# Reading a nanobody interface on an SDR oxidoreductase

The starting design is a 117-residue nanobody that the modelling cannot place reliably on its target, an SDR family NAD(P)-dependent oxidoreductase from Actinomycetes. Every structure and binding verdict here comes from computation, not experiment.

Target, possibly a single domain: MTRTVLVTGGGTGIGRAVAERFAAAGDTVVVTGRRREPLERTAKELGDRVSALVCDSTDADSLTAALPELPARIDVLVNNAGGNTDLDTVG

Starting nanobody: QVQLAESGGGLVQPGGSLRLSCSASGGDSIILAMGWYRQAPGKQRELVASIILFAGGSTNYADSVKGRFTISRDNVEKRVYLEMNNLKPEDTAVYYCNAKLARTEYWGQGTQVTVSS

Modelled complex:
Amino acid sequence: MTRTVLVTGGGTGIGRAVAERFAAAGDTVVVTGRRREPLERTAKELGDRVSALVCDSTDADSLTAALPELPARIDVLVNNAGGNTDLDTVG
Amino acid sequence: QVQLAESGGGLVQPGGSLRLSCSASGGDSIILAMGWYRQAPGKQRELVASIILFAGGSTNYADSVKGRFTISRDNVEKRVYLEMNNLKPEDTAVYYCNAKLARTEYWGQGTQVTVSS
């Protein structure tokens, strides 16, 4: 069963590594961040299971504009932008 | 379905304070953000304050309430608060809780805030 995973700060560093591991396990992964180029590079390099969504998660208006581009649901949230990873799961 | 329950509205004199609370229950989806909007009679619903529930918990405020209102979240529950200080008659409105999920968002039924002498 394929899960949908959202990884914040997923364009570089630990976030990219986390996205890679979920994708290797067969999950659908969306990586987010403020800078388009690192995100799109990561999505391209990690393959078809990983997509990029450029948004400023510090701005609720930016998140609202991004909502139509998100998957129908998020099963796992990896909150990487603050340093520590919290997992919120459904299901 | 996510269900949102607002509380804390009421009648207050100019310069007074109120604290609104909103709790989210039900649903299987992760909530990405919560916030408060308001609508006065004859006006469009406008953003008051919002808080991201991940990535450090960043907040955003309408210019008209900056320095007077504070949004915060409960560390344990899916609950947010709006502390409203130095209230003015122009803050009179129905205040709605909003929750943003992946593709969808949900609204509460609203709580009336009236600022009058």
């Amino acid at each position: 069963m394929t899960r949908t995973v959202l990884v914040t700060g997923g364009g570089t560093g630990i976030g990219r590594a986390v996205a890679e591991r979920f994708a290797a396990a067969g999950d659908t992964v969306v990586v987010t961040g403020r800078r388009r180029e690192p995100l799109e590079r990561t999505a391209k390099e990690l393959g078809d299971r990983v997509s990029a969504l450029v948004c400023d998660s510090t701005d609720a208006d930016s998140l609202t504009a991004a909502l139509p581009e998100l998957p129908a649901r998020i099963d796992v949230l990896v909150n990487n932008a603050g340093g520590n990873t919290d997992l919120d799961t459904v299901g | 379905q996510v269900q949102l329950a607002e509380s804390g509205g009421g009648l207050v004199q100019p310069g007074g304070s109120l604290r609104l609370s909103c709790s989210a229950s039900g649903g299987d989806s992760i909530i990405l953000a919560m916030g408060w909007y308001r609508q006065a009679p004859g006006k469009q619903r406008e953003l008051v304050a919002s808080i991201i529930l991940f990535a450090g918990g960043s907040t955003n405020y309408a210019d008209s309430v900056k320095g007077r209102f504070t949004i915060s979240r409960d560390n344990v529950e899916k609950r947010v608060y709006l502390e409203m200080n130095n209230l003015k008659p122009e803050d009179t409105a129905v205040y709605y809780c909003n929750a943003k999920l992946a593709r969808t968002e949900y609204w509460g039924q609203g709580t009336q805030v009236t600022v009058s002498s």

Numbering runs sequentially along each chain, not by an antibody scheme. Each candidate mutates the reference, the best nanobody so far, and is compared with it.

## 1. Phe54Thr

Phe54, in CDR2, has no established partners. Is binding weaker or stronger with a small, polar threonine?

Weaker, by prediction. The ring is gone, but with neither design reliably placed, no contact explains the loss.

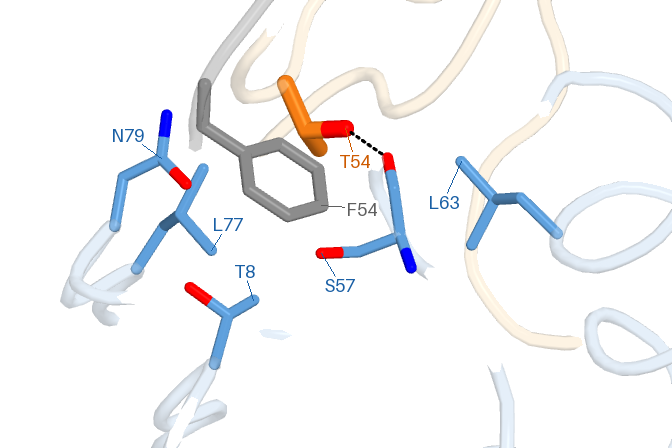
Phe54Thr near target Ser57, Leu63 and Leu77, with the old side chain gray, the new orange and target residues blue. Each close-up shows one of several predicted models, with close polar atoms joined by dashes; the text goes by what most predictions agree on, which may be fewer bonds.

## 2. Arg103Leu

Arg103, in CDR3, likewise has no known contacts. How would leucine change engagement with the target?

It weakens predicted engagement. Leucine gives up charge and side-chain hydrogen bonding, though the uncertain pose cannot show whether either matters.

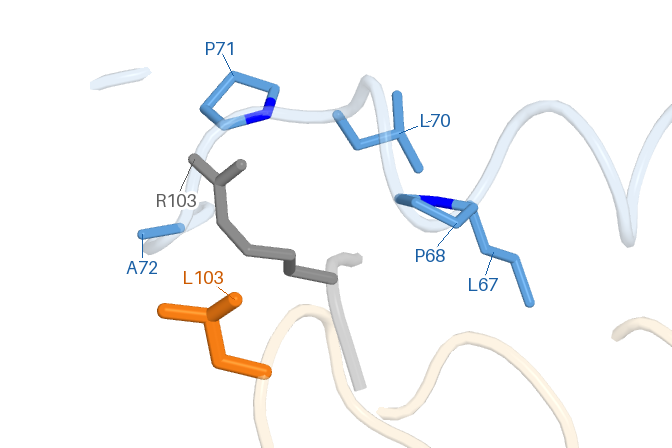
Arg103Leu near target Pro68, Leu70 and Pro71.

## 3. Ala55Leu + Leu101Asp

Neither Ala55 in CDR2 nor Leu101 in CDR3 has defined partners. Does adding bulk at one and charge at the other favour binding?

The pair disfavours predicted binding. The pose stays unresolved, and neither mutation can be singled out.

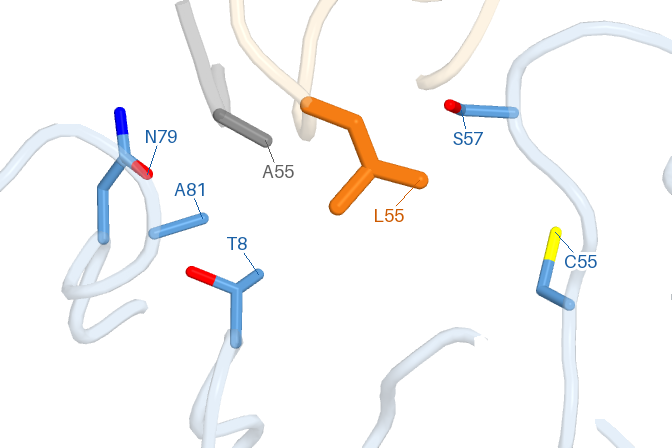
Ala55Leu near target Cys55, Ser57 and Asn79.

## 4. Ala102Met

The contacts of Ala102, in CDR3, are unknown. How does a methionine variant bind compared with the reference?

It is predicted to bind more weakly and finds no dependable pose. The longer side chain may be hard to accommodate.

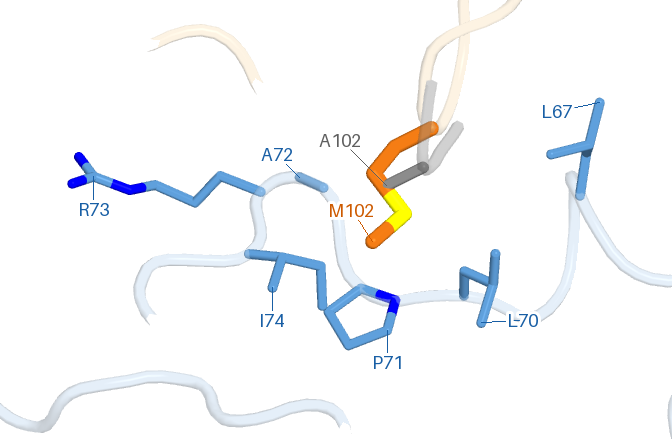
Ala102Met near target Leu67, Leu70 and Ala72.

## 5. Phe54Arg

Phe54 still lacks assigned partners. Is binding weaker or stronger with arginine?

Weaker in the model, with placement still uncertain. Since threonine also loses, the position may prefer an aromatic or hydrophobic group.

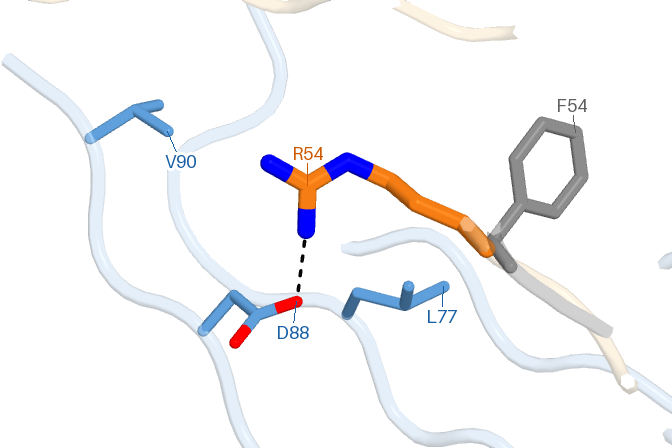
Phe54Arg near target Leu77, Asp88 and Val90, with the old binder laid onto the new pose.

## 6. Ser29Asp

Ser29, in CDR1, has no established contacts. How would a negative charge here change engagement?

Computed engagement weakens, and no trustworthy pose emerges to show why.

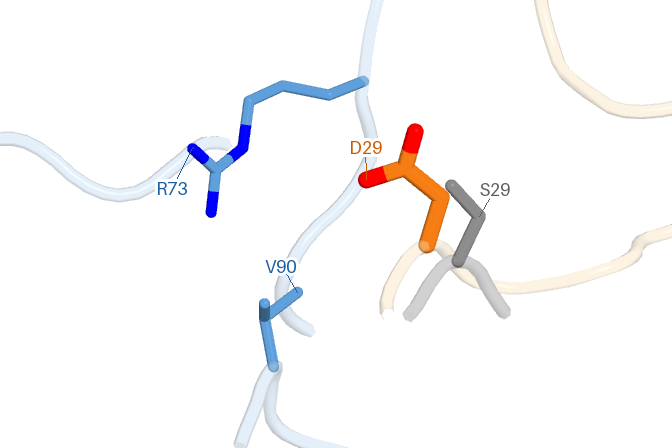
Ser29Asp near target Arg73 and Val90.

## 7. Arg103Trp

Arg103's partners remain undefined. Does a broad tryptophan ring favour or disfavour binding?

It disfavours predicted binding, again without a settled pose. Both hydrophobic replacements lose, hinting that arginine's polarity or flexibility is useful.

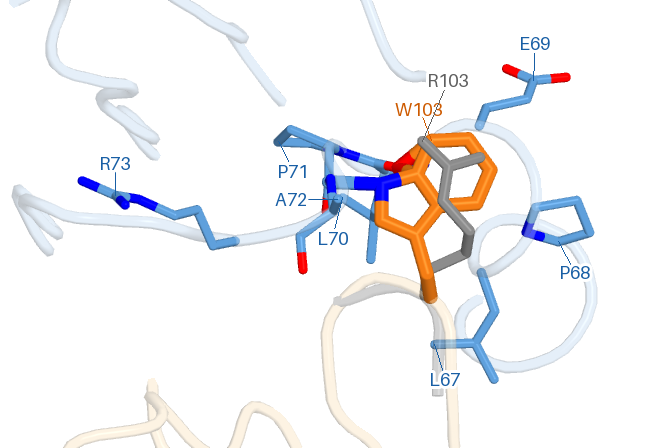
Arg103Trp near target Pro68, Glu69 and Pro71.

## 8. Ala102Gly

Ala102 has no defined contacts either. How does the nanobody bind without this methyl group?

It is predicted to bind far more tightly and becomes the reference. A credible pose appears, with Gly102 grazing target Leu67, Leu70, Pro71 and Ala72. Glycine probably lets CDR3 lie close to this stretch, by freeing space or permitting a backbone shape that alanine resists.

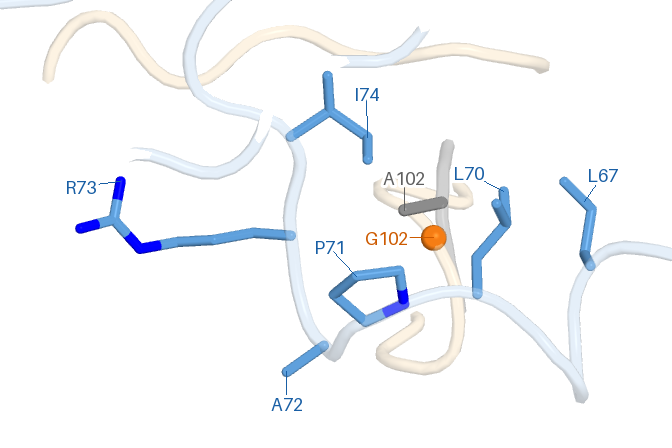
Ala102Gly near target Leu67, Leu70, Pro71 and Ala72.

## 9. Ala55Gly + Gly102Arg

Ala55 brushes target Ser57, Thr58 and Asn79, while Gly102 skims the target's Leu67 to Ala72 stretch. Is binding weaker or stronger with both mutations?

Far weaker, by prediction, and the reliable pose disappears. Crowding by Arg102 is plausible, but Gly55 could contribute.

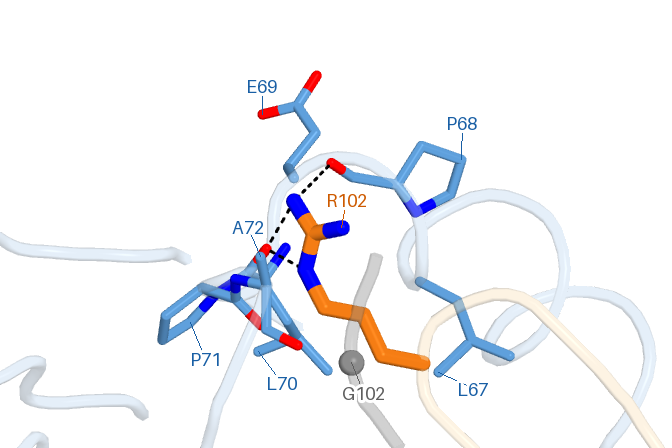
Gly102Arg near target Leu67, Leu70 and Pro71.

## 10. Ser29Val + Ile30Tyr

In CDR1, Ser29 grazes target Val90, and Ile30 rests against target Asp75, Val76 and Asp88. How would these larger residues change engagement?

They weaken modelled engagement. Val29 brushes target Arg73 and Val90, while Tyr30 meets target Leu77, Asp88 and Val90 and hydrogen bonds to Asp88. Binder Asp28 gains a backbone bond to target Arg73.

However, binder Leu32 leaves target Leu6, and binder Ser58 loses its bond to target Ala60's backbone. The pair may shift the nanobody at a net cost.

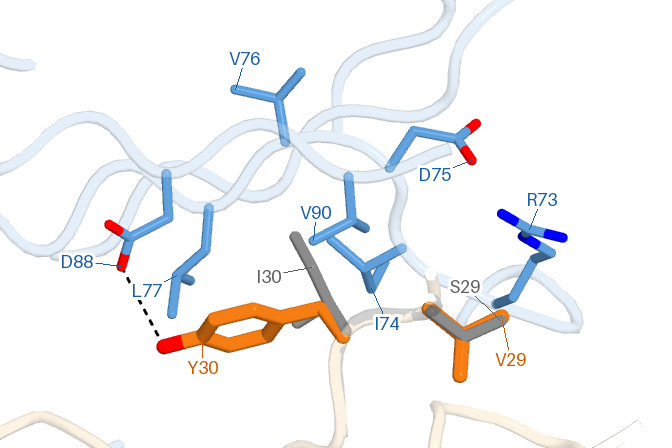
Ser29Val + Ile30Tyr near target Arg73, Leu77, Asp88 and Val90.

## 11. Gly102Asp

Gly102 lies lightly against target Leu67, Leu70, Pro71 and Ala72. Does aspartate favour or disfavour binding?

It strongly disfavours predicted binding, leaving no dependable pose. A charge suits these nonpolar neighbours poorly, but since even alanine trails glycine, having any side chain may be the main problem.

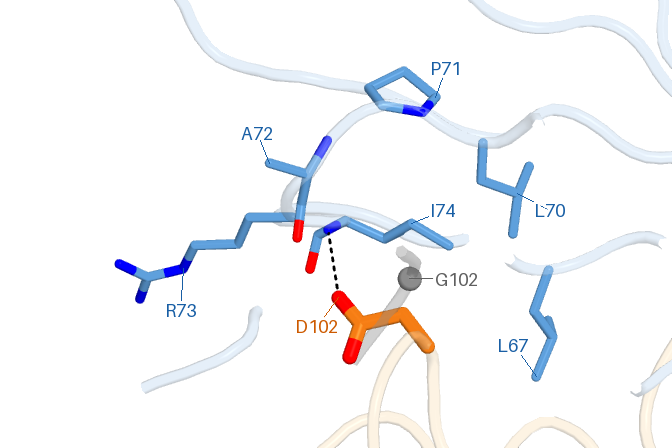
Gly102Asp near target Leu67, Leu70, Pro71 and Ala72.

## 12. Leu101Ala

Leu101 leans on target Arg73. How does an alanine variant bind compared with the reference?

More weakly, the model predicts. Ala101 only brushes target Ala72 and Arg73, and binder Ser58 loses its bond to target Ala60.

Binder Asp28 gains a salt bridge to target Arg73, and binder Ser29 lies against that arginine and bonds to target Ile74's backbone. These gains apparently cannot replace leucine's packing.

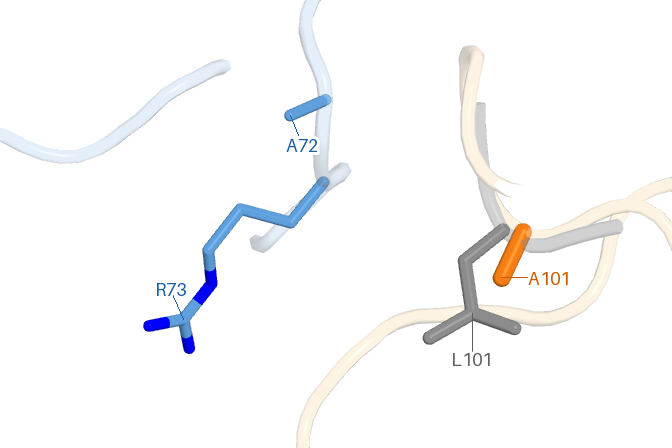
Leu101Ala near target Ala72 and Arg73.

## 13. Ile52Asn

Ile52, in CDR2, nestles against target Asp59, Ala60 and Leu63, where a helix begins. Is binding weaker or stronger with asparagine?

Far weaker in the prediction, and the pose becomes unreliable. A polar amide is probably a poor substitute for branched hydrocarbon against alanine and leucine.

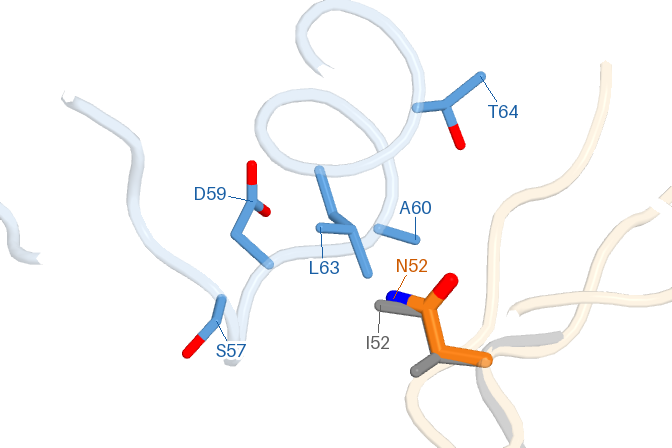
Ile52Asn near target Asp59, Ala60 and Leu63, with the variant laid onto the earlier design's pose.

## 14. Leu101Gln

Leu101's partner is target Arg73. How would glutamine change engagement?

It weakens predicted engagement. Gln101 still lies against the arginine and adds a backbone bond to target Ile74, but binder Ser58 again loses its bond to target Ala60. With alanine also losing, the position seems to need both size and hydrophobicity, perhaps to cover arginine's hydrocarbon stem.

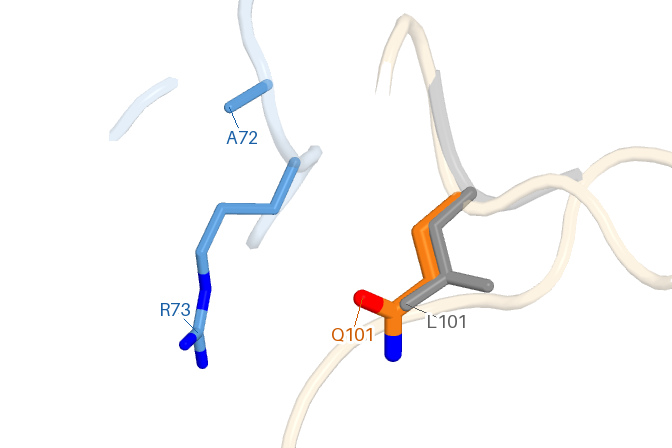
Leu101Gln near target Ala72 and Arg73.

## 15. Ile30Glu

Ile30 sits against target Asp75, Val76 and Asp88. Does glutamate favour or disfavour binding?

It disfavours computed binding, although Glu30 contacts target Ile74, Val76 and Leu77, and both it and binder Leu101 gain backbone bonds to target Ile74. A carboxylate is probably costly among hydrophobic residues with aspartates nearby.

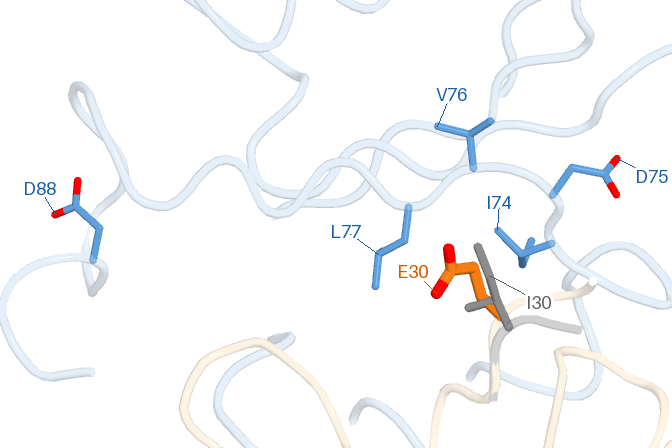
Ile30Glu near target Ile74, Asp75, Val76, Leu77 and Asp88.

## 16. Phe54Tyr + Ser58Gly

In CDR2, Phe54 presses on target Leu63 and Leu77, and Ser58 hydrogen bonds to the backbone of target Thr58 and Ala60. How does this double variant bind compared with the reference?

It is predicted to bind more tightly, and both mutations carry forward. Tyr54 keeps the leucine contacts, reaches target Ser57 and Asn79, and bonds to Ser57's backbone. Gly58 bonds backbone to backbone with target Thr58. Binder Ser29 gains a hydrogen bond to target Arg73, as does binder Ala55's backbone to target Asn79.

Tyrosine plausibly adds a polar anchor while preserving ring packing, but its share cannot be separated from glycine's.

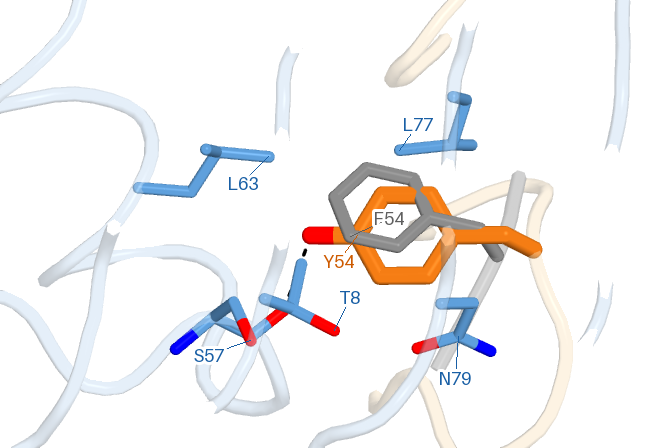
Phe54Tyr near target Ser57, Leu63, Leu77 and Asn79.

## 17. Ala33Leu

Ala33, in CDR1, only just reaches target Leu63. Is binding weaker or stronger with leucine?

Stronger, by prediction, making this the reference. Leu33 settles against target Ala60, Leu63 and Leu67, along one helix face. Filling this hydrophobic space apparently outweighs the loss of hydrogen bonds from binder Ser29 to target Arg73 and binder Asn60 to target Asp61.

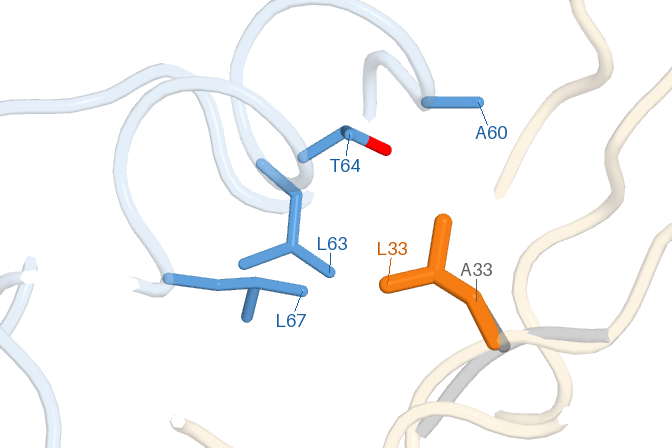
Ala33Leu near target Ala60, Leu63, Thr64 and Leu67.

## 18. Ile52Met

Ile52 now contacts target Thr58, Asp59, Ala60 and Leu63. How would methionine change engagement?

It greatly weakens predicted engagement. Met52 keeps the other partners but loses target Leu63. Binder Leu33 gains target Thr64, yet binder Tyr54 stops packing against target Ser57, and binder Gly58 loses its backbone bond. Taken with asparagine's result, this suggests that isoleucine's branched shape matters and hydrophobicity alone is insufficient.

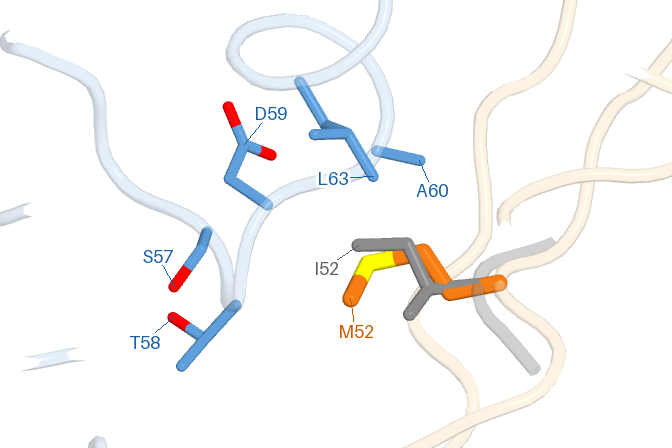
Ile52Met near target Thr58, Asp59, Ala60 and Leu63.

## 19. Ala55Tyr

Ala55 bonds through its backbone to target Asn79. Does tyrosine favour or disfavour binding?

It does neither: predicted binding is about the same, so alanine stays. Tyr55 keeps the backbone bond and adds packing and a hydrogen bond with target Asn84. These contacts bring no clear gain, perhaps because they compete with water.

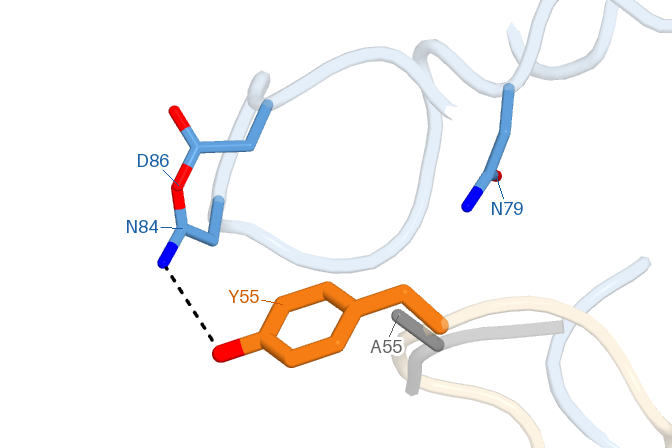
Ala55Tyr near target Asn79, Asn84 and Asp86.

## What does this target want from a binder?

The best design is candidate 17, carrying Ala33Leu + Phe54Tyr + Ser58Gly + Ala102Gly. It has a confidently modelled interface and is predicted to bind far better than the start.

Final nanobody: QVQLAESGGGLVQPGGSLRLSCSASGGDSIILLMGWYRQAPGKQRELVASIILYAGGGTNYADSVKGRFTISRDNVEKRVYLEMNNLKPEDTAVYYCNAKLGRTEYWGQGTQVTVSS

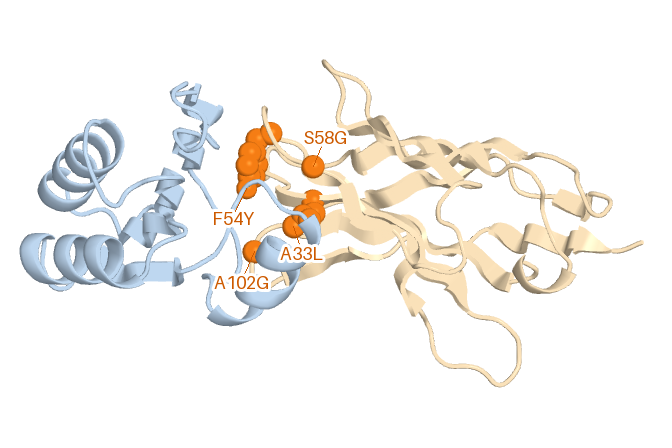
The final complex, with the target pale blue, the binder pale orange and side chains that differ from the start as orange spheres.

In CDR3, the predictions favour glycine at 102, with leucine at 101 against target Arg73. Binder Arg103 packs along target Pro68, Pro71 and Ala72 and bonds to the backbone of target Leu70 to Ala72, while binder Thr104 also bonds to target Ala72. Binder Lys100 rests on target Thr64 and Leu67.

Around the target's Leu63 helix, the predictions favour closely fitted hydrophobic groups: leucine at binder position 33, isoleucine at 52 and an aromatic ring at 54, best as tyrosine paired with Gly58. Binder Ile30 covers the hydrophobic patch around target Val76 and Leu77, and binder Leu32 meets target Leu6. Binder position 55 accepts alanine or tyrosine, bonding through its backbone.

The predictions argue against a side chain at binder position 102, asparagine or methionine at 52, a negative charge at 30, and smaller or polar residues at 101. Extra hydrogen bonds alone are a poor guide here, since several candidates gain them and still lose predicted strength.